# Mutating a minibinder against a DUF1376 protein

The target is a DUF1376 domain-containing protein from Bradyrhizobium, possibly just one domain of it. Its site combines an N-terminal strand with a neighboring, largely nonpolar helical surface.

Target sequence: MVKLPWFPIHVGDYLADTGHLSPAQHGAYMLLLLHSWKTGALADDDEQLANITRMTADEWRANRATLLRFFHKDCNEGWRSARLEHERQRAQETSQRRSLAGSKGGTKSAMNRLLKK

Starting binder, 81 residues: DDDDDDDAGIVIRVYVDEFEDEDGDEYYKLKLKVNKGKKKKKNARRILKLFKKGLILQSVDKVYVDEDDDDVLIIIIKKLN

Backbone model:
């Protein structure tokens, strides 16, 4: 599986979309983004989402509408961020092309560059 | 895709690493880095401060800040799930 070293926060979009969030809600949103980035989706399970955001069940219920508006529900898979899925797919396609093209020699050189970072 | 920022794609890169301590507890190590350049970075730095504050509020005794620079935040968070 492709390792994805980072995801972007586009500064203009973030500020435009999150002006209504409290500092704690920014933290909770970041935790949701991290989980989604690492696992692909957020389960549609309020207990799991409360755990991810470090909220009690009551706190999560009070915040879920505000926070989940940044995601969309896939009827089979829970909540997904289209932007994060796009970034994951692009990274997978690049890795597949590189593997096909560089089966000899160049893999070691590329690995050394990645490790030094 | 971004029309609000004249600096054309000022981005915070969120590097996510994971590690496990000797007790089996798992952690995220986050590096949030404003991309390089001469462009204005006040809004990006404001977002870094919001993330730092928010992550500390949500993780209280399970976070520590390893680096807090104008353009870089490194923060370690104990995973719960």
């Amino acid at each position: 599986m492709v390792k994805l070293p980072w995801f972007p926060i586009h500064v203009g979009d973030y500020l435009a979309d999150t002006g209504h969030l409290s500092p704690a809600q920014h933290g909770a949103y970041m935790l949701l983004l991290l989980h989604s980035w690492k696992t692909g989706a957020l389960a549609d399970d309020d207990e799991q989402l409360a755990n991810i955001t470090r909220m009690t069940a009551d706190e999560w219920r009070a915040n879920r509408a505000t926070l989940l508006r940044f995601f969309h529900k896939d009827c089979n898979e829970g909540w997904r961020s289209a932007r994060l899925e796009h970034e994951r797919q692009r990274a997978q396609e690049t890795s597949q092309r590189r593997s096909l093209a560089g089966s000899k020699g160049g893999t070691k050189s590329a690995m050394n560059r990645l490790l030094k970072k | 895709d971004d029309d609000d920022d004249d600096d054309a794609g000022i981005v915070i890169r969120v590097y996510v690493d994971e590690f496990e301590d000797e007790d089996g507890d798992e952690y995220y190590k986050l590096k949030l880095k404003v991309n390089k350049g001469k462009k204005k970075k006040k809004n990006a730095r404001r977002i870094l401060k919001l993330f730092k504050k928010g992550l500390i509020l949500q993780s209280v005794d399970k976070v520590y800040v390893d680096e807090d620079d104008d353009d870089v935040l490194i923060i370690i968070i104990k995973k719960l799930n």

The binder pairs its first strand with the target's and lays its helix against the helical surface. All structures and binding outcomes here are model predictions, with no assay behind them. Each step mutates the best design so far and is compared with it.

## Step 1: D4Y, E18L, L57F, L80K

Problem: What follows from these mutations in the binder's loops, first strand and helix?

Solution: Predicted stability stays about the same, so the starting design remains. Binder E18's salt bridge to target K38 disappears, while F57 still meets target P23 and A24, and K80 still meets target R54. The bridge may be dispensable, or its loss offset.

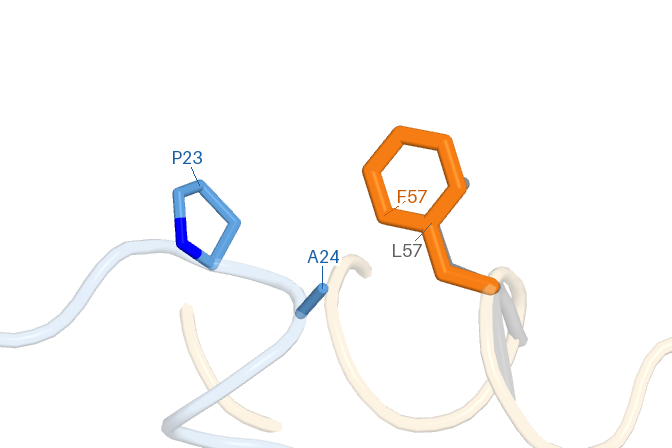
L57F beside target P23 and A24, with the old side chain gray, the new one orange and target residues blue. Throughout, dashed lines are the polar contacts of just the one model drawn; the text counts only contacts that most of the models share.

## Step 2: D2Y, A44D, K53E, Q58L

Problem: How does one loop mutation fare with three in the helix?

Solution: The set is predicted to destabilize the complex and is dropped. Binder L58 lacks glutamine's hydrogen bond to the target T53 backbone, and the new acids sit near nonpolar target V11 and P23. Either could be costly.

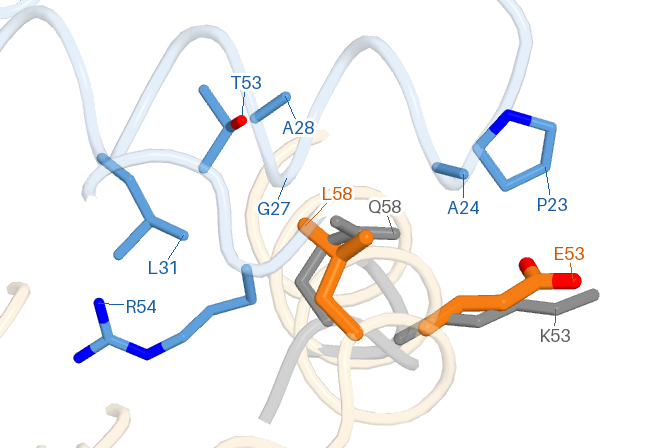
Q58L and K53E near target P23, A28 and R54.

## Step 3: Q58L

Problem: What does this helix mutation do alone?

Solution: It is predicted to stabilize the complex and is kept. Binder Q58 touched target A24, G27, A28 and R54, whereas leucine fits against target G27, A28 and M55. Nonpolar packing apparently outweighs the lost hydrogen bond, which points to the other mutations as the trouble in step 2.

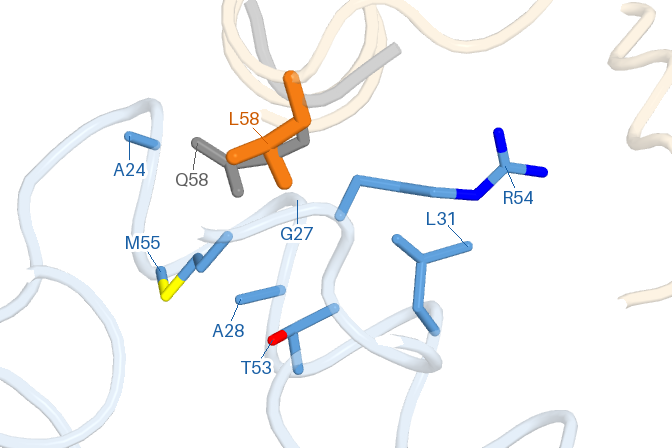
Q58L among target G27, A28 and M55.

## Step 4: S59G

Problem: Does this loop serine's side chain matter?

Solution: Predicted stability is essentially unchanged, and serine stays. Both residues only graze target R54, so there seems little to lose.

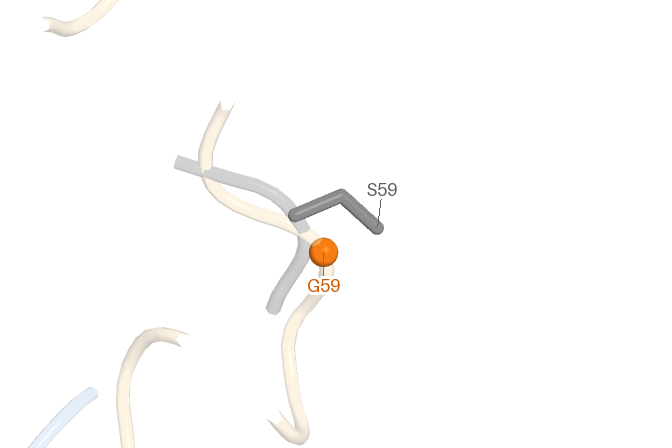
S59G, with no target residue close enough to draw.

## Step 5: V14M, E18P, F51H, L58S

Problem: What happens with two mutations each in the first strand and helix?

Solution: They are predicted to destabilize the complex greatly and are discarded. The binder shifts. Its F51 lay against target I9, Y14, H26 and M30, but histidine makes no steady contact, and S58 only brushes the surface. Losing two hydrophobic anchors probably outweighs binder M14's added reach to target L34.

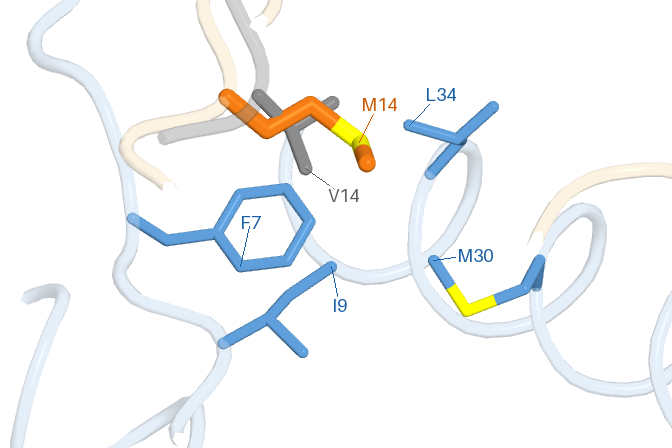
V14M beside target F7, I9, M30 and L34.

## Step 6: D23N, V34L, K53L, L58K

Problem: What if the helix swaps a lysine and a leucine, with two mutations elsewhere?

Solution: Destabilization is predicted, so none is kept. Binder K58 gains a salt bridge to target E59 but leaves target G27 and A28, plausibly a poor trade. Binder L53 retains the contact with target P23, and the other two positions stay off the interface.

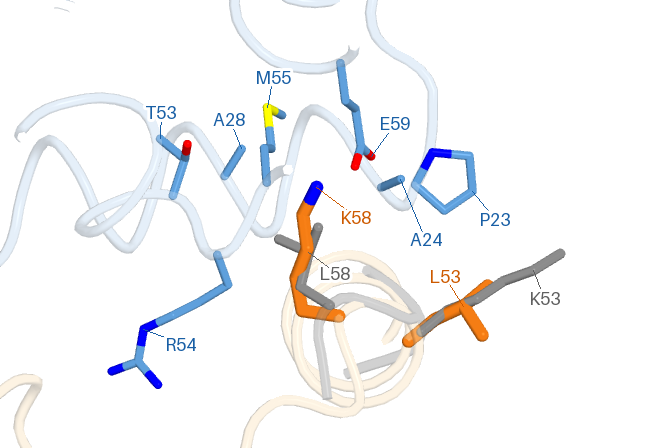
L58K and K53L near target P23, M55 and E59.

## Step 7: R13F, K29G, L50E, L58Y

Problem: How do two strand and two helix mutations fare?

Solution: The group is predicted to destabilize the complex and is dropped. Binder Y58 meets target A24 and R54 in place of leucine's partners, perhaps because its ring fits poorly. Binder F13 and E50 still touch target W6 and H26, respectively. Glycine might also loosen the binder's second strand.

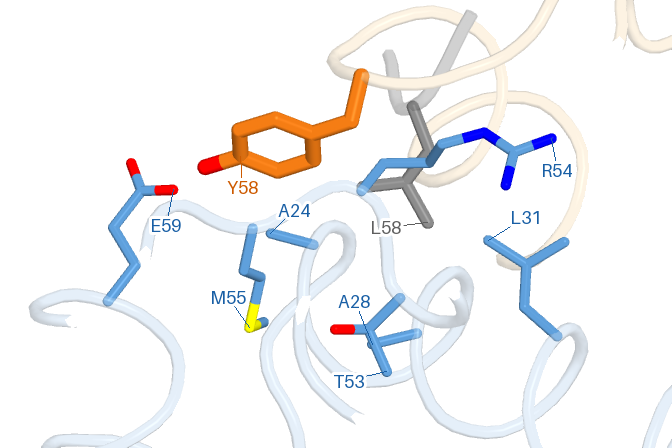
L58Y near target A24, R54 and M55.

## Step 8: V11T

Problem: What does a hydroxyl do at this first-strand position?

Solution: It is predicted to be roughly neutral and is not adopted here. Threonine is branched like valine and makes the same contacts with target P8 and H10.

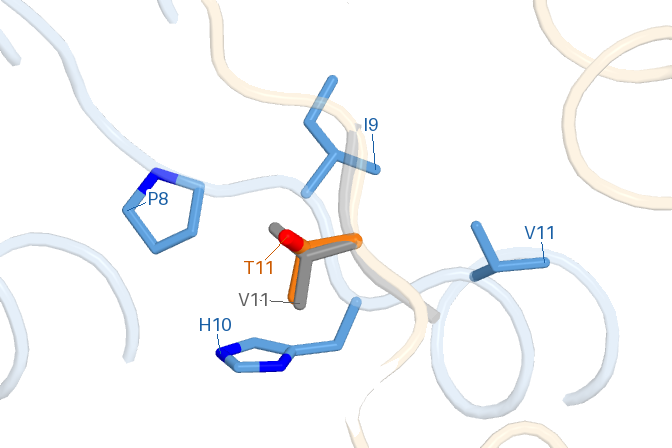
V11T beside target P8 and H10.

## Step 9: V11L, R46K, L50V, I77Q

Problem: What comes of three conservative mutations and a glutamine in the fourth strand?

Solution: The combination is predicted to destabilize the complex and is set aside. Binder L11 and V50 retain their predecessors' contacts. Binder position 77 trades contact with target L31 for a backbone hydrogen bond to target R54, and binder V60 also leaves that leucine. Uncovering it may explain the loss.

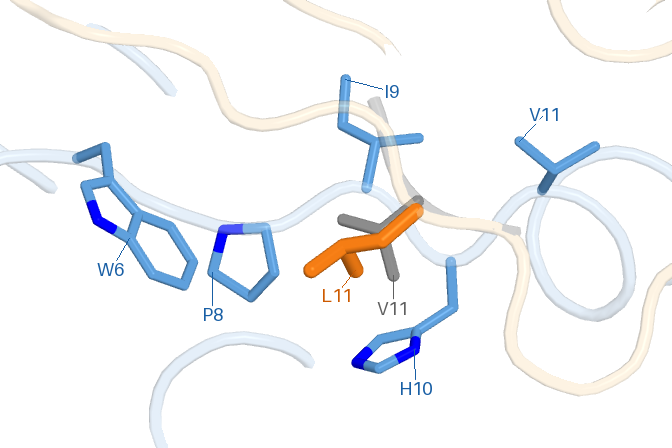
V11L beside target P8 and H10.

## Step 10: D7A, L30V, R46H, L58E

Problem: What follows from mutating a loop, the second strand and the helix together?

Solution: The mutations are predicted to destabilize the complex and are not kept. Binder E58 puts a charge against nonpolar target G27 and A28 and loses target M55. The smaller binder V30 still reaches target L34, but binder V16 loses its backbone bond to target P5. Both regions may contribute.

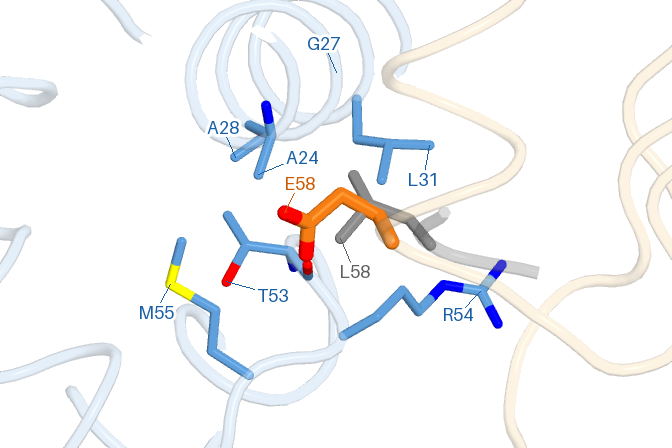
L58E among target G27, A28, R54 and M55.

## Step 11: V11T, Y15E, D17Y, L50H

Problem: How do three first-strand mutations fare with a histidine in the helix?

Solution: Together they are predicted to stabilize the complex, and all carry forward. Binder Y17 reaches target M1 and K3, where aspartate had no steady contact. Binder E15 largely gives up target W6, while T11 and H50 keep the earlier contacts. The tyrosine is a plausible contributor but is not tested alone.

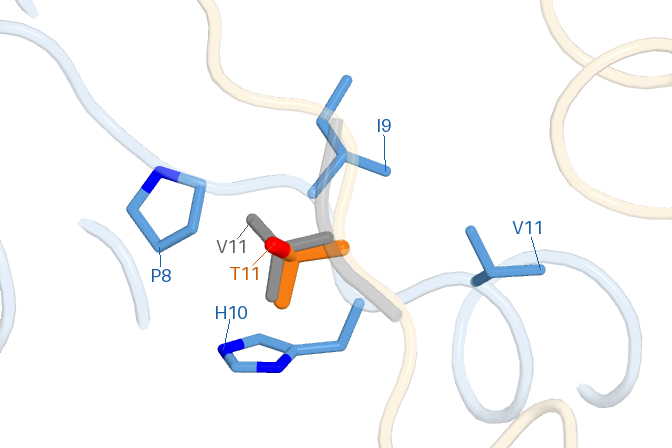
V11T next to target P8 and H10.

## Step 12: I12M, Y17N, L57V, L58F

Problem: What do these two first-strand and two helix mutations do?

Solution: Strong destabilization is predicted, and they are dropped. Binder N17 loses target M1 and K3, and F58 loses target G27 and M55. Binder M12 keeps its backbone pairing, while V57 gives up only a glancing contact. Weaker packing on both strand and helix is a likely cause.

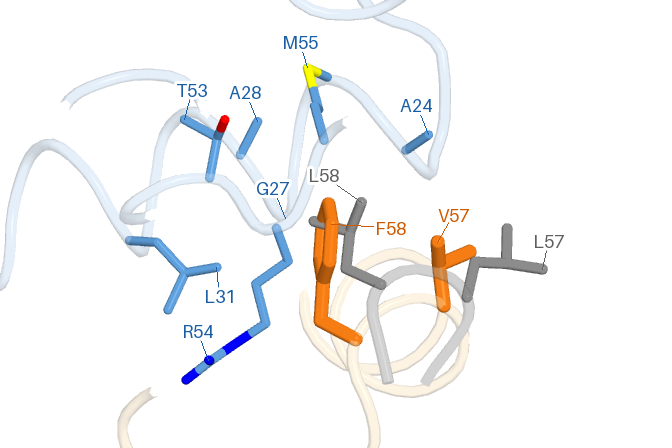
L58F and L57V near target A24, A28 and R54.

## Step 13: D1T, F51T, V60E, I77Q

Problem: What if three hydrophobic residues turn polar, alongside an N-terminal mutation?

Solution: The set is predicted to destabilize the complex severely and is discarded. Of phenylalanine's four partners, binder T51 keeps only target M30. Binder positions 60 and 77 both leave target L31. New hydrogen bonds to target R54 apparently cannot repay the lost packing.

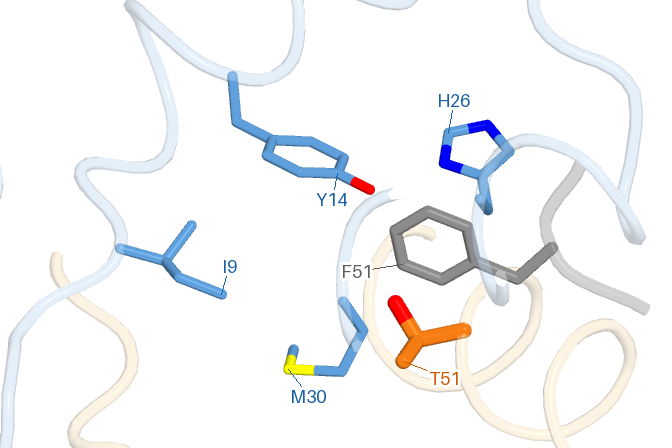
F51T facing target I9, Y14, H26 and M30.

## Step 14: I10L, L55M, I77V, L80P

Problem: How do four nonpolar exchanges across the loops, helix and fourth strand fare?

Solution: They are predicted to stabilize the complex and are kept. Binder M55 adds target M30 to leucine's contacts with target G27 and L31, while the other three keep their partners. Methionine's longer, flexible chain may fit better, though its share is not isolated.

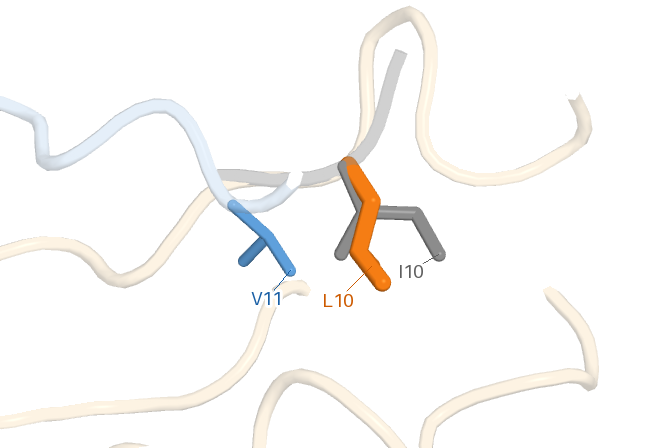
I10L beside target V11.

## Step 15: Y28W

Problem: What does a larger ring do on the second strand?

Solution: It is predicted to destabilize the complex, so tyrosine stays. Tryptophan retains target L34 and K38 and adds target H35. These contacts do not explain the loss.

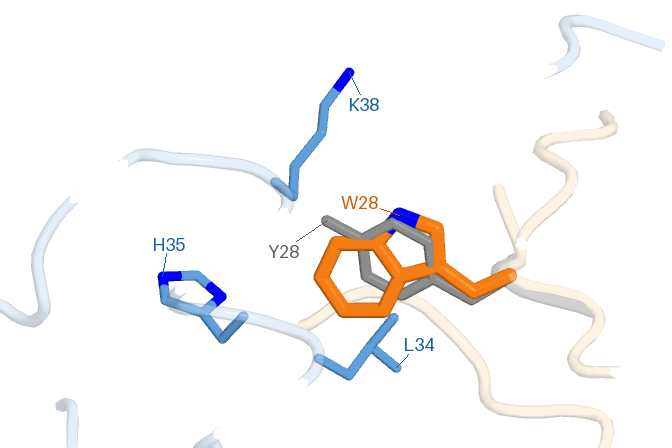
Y28W against target L34, H35 and K38.

## Step 16: V16I

Problem: What does one more carbon do on the first strand?

Solution: Little change in stability is predicted, and valine stays. Binder I16 bonds to the backbone of target P5 instead of L4 and reaches target K38, while binder Y17 loses target M1 and K3. Gains and losses may cancel.

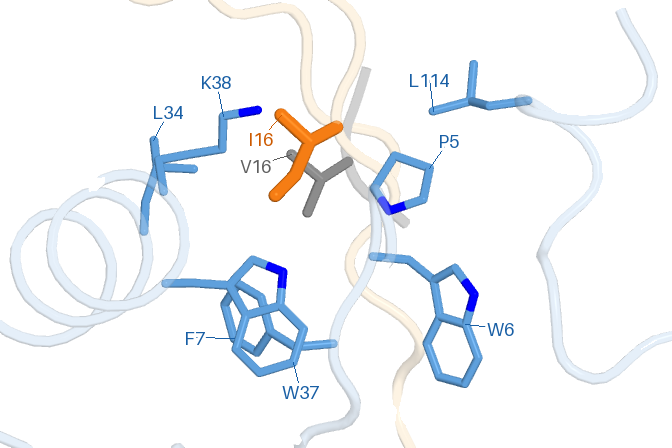
V16I among target P5, F7, L34 and K38.

## Step 17: A8P, R13D, V16I, E67P

Problem: What if that isoleucine comes with two loop prolines and a charge reversal?

Solution: Predicted stability again holds about level, and nothing is adopted. Binder I16 behaves as before, and the prolines add almost no contact. Binder D13 keeps target W6 and removes arginine's like-charge pairing with target K3, with no evident net benefit.

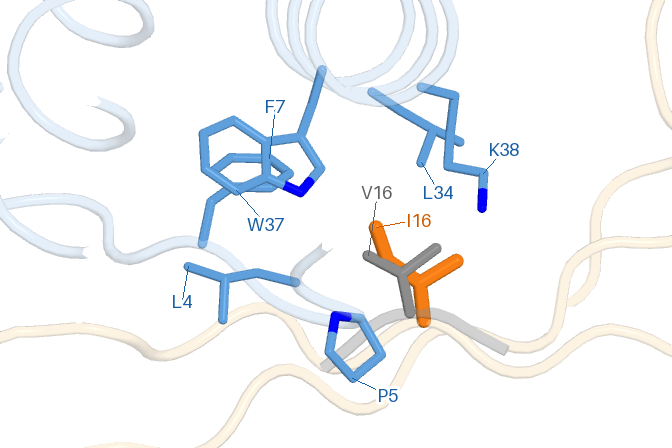
V16I near target L4, P5, F7 and L34.

## What this target wants

The best design comes from step 14 and carries I10L, V11T, Y15E, D17Y, L50H, L55M, Q58L, I77V and L80P. It is predicted to form a far more stable complex than the start, with a confidently modelled interface.

Final binder: DDDDDDDAGLTIRVEVYEFEDEDGDEYYKLKLKVNKGKKKKKNARRILKHFKKGMILLSVDKVYVDEDDDDVLIIIVKKPN

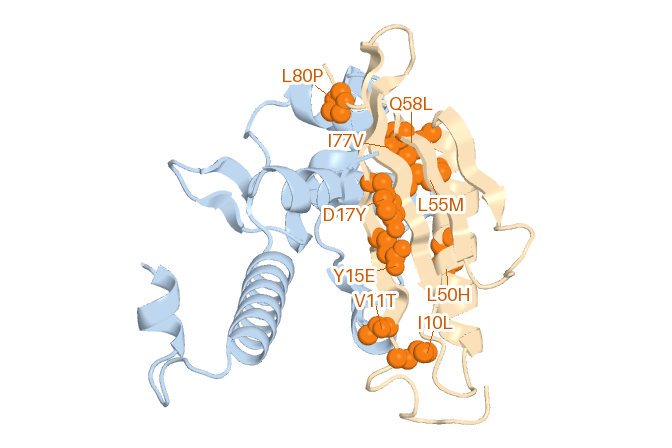
The final complex, with the target pale blue, the binder pale orange and mutated side chains as orange spheres.

The predictions favor a first strand that pairs with the target's backbone through binder positions 10, 12, 14, 16 and 18. Branched nonpolar residues at 12, 14 and 16 cover target V11, I9, F7 and L34. Binder position 11 accepts valine or threonine, and tyrosine at 17 may help.

On the binder's helix, they favor leucine at 58 against target G27, A28 and M55, the only gain shown by a lone mutation. They also favor phenylalanine at 51, methionine at 55, and a nonpolar residue at 77 over target L31, though that evidence comes from grouped mutations.

The predictions argue against tryptophan at binder position 28 and, less directly, against polar residues at 51 or 77 and small, charged or aromatic residues at 58. In these models, a new salt bridge or hydrogen bond does not make up for lost nonpolar packing.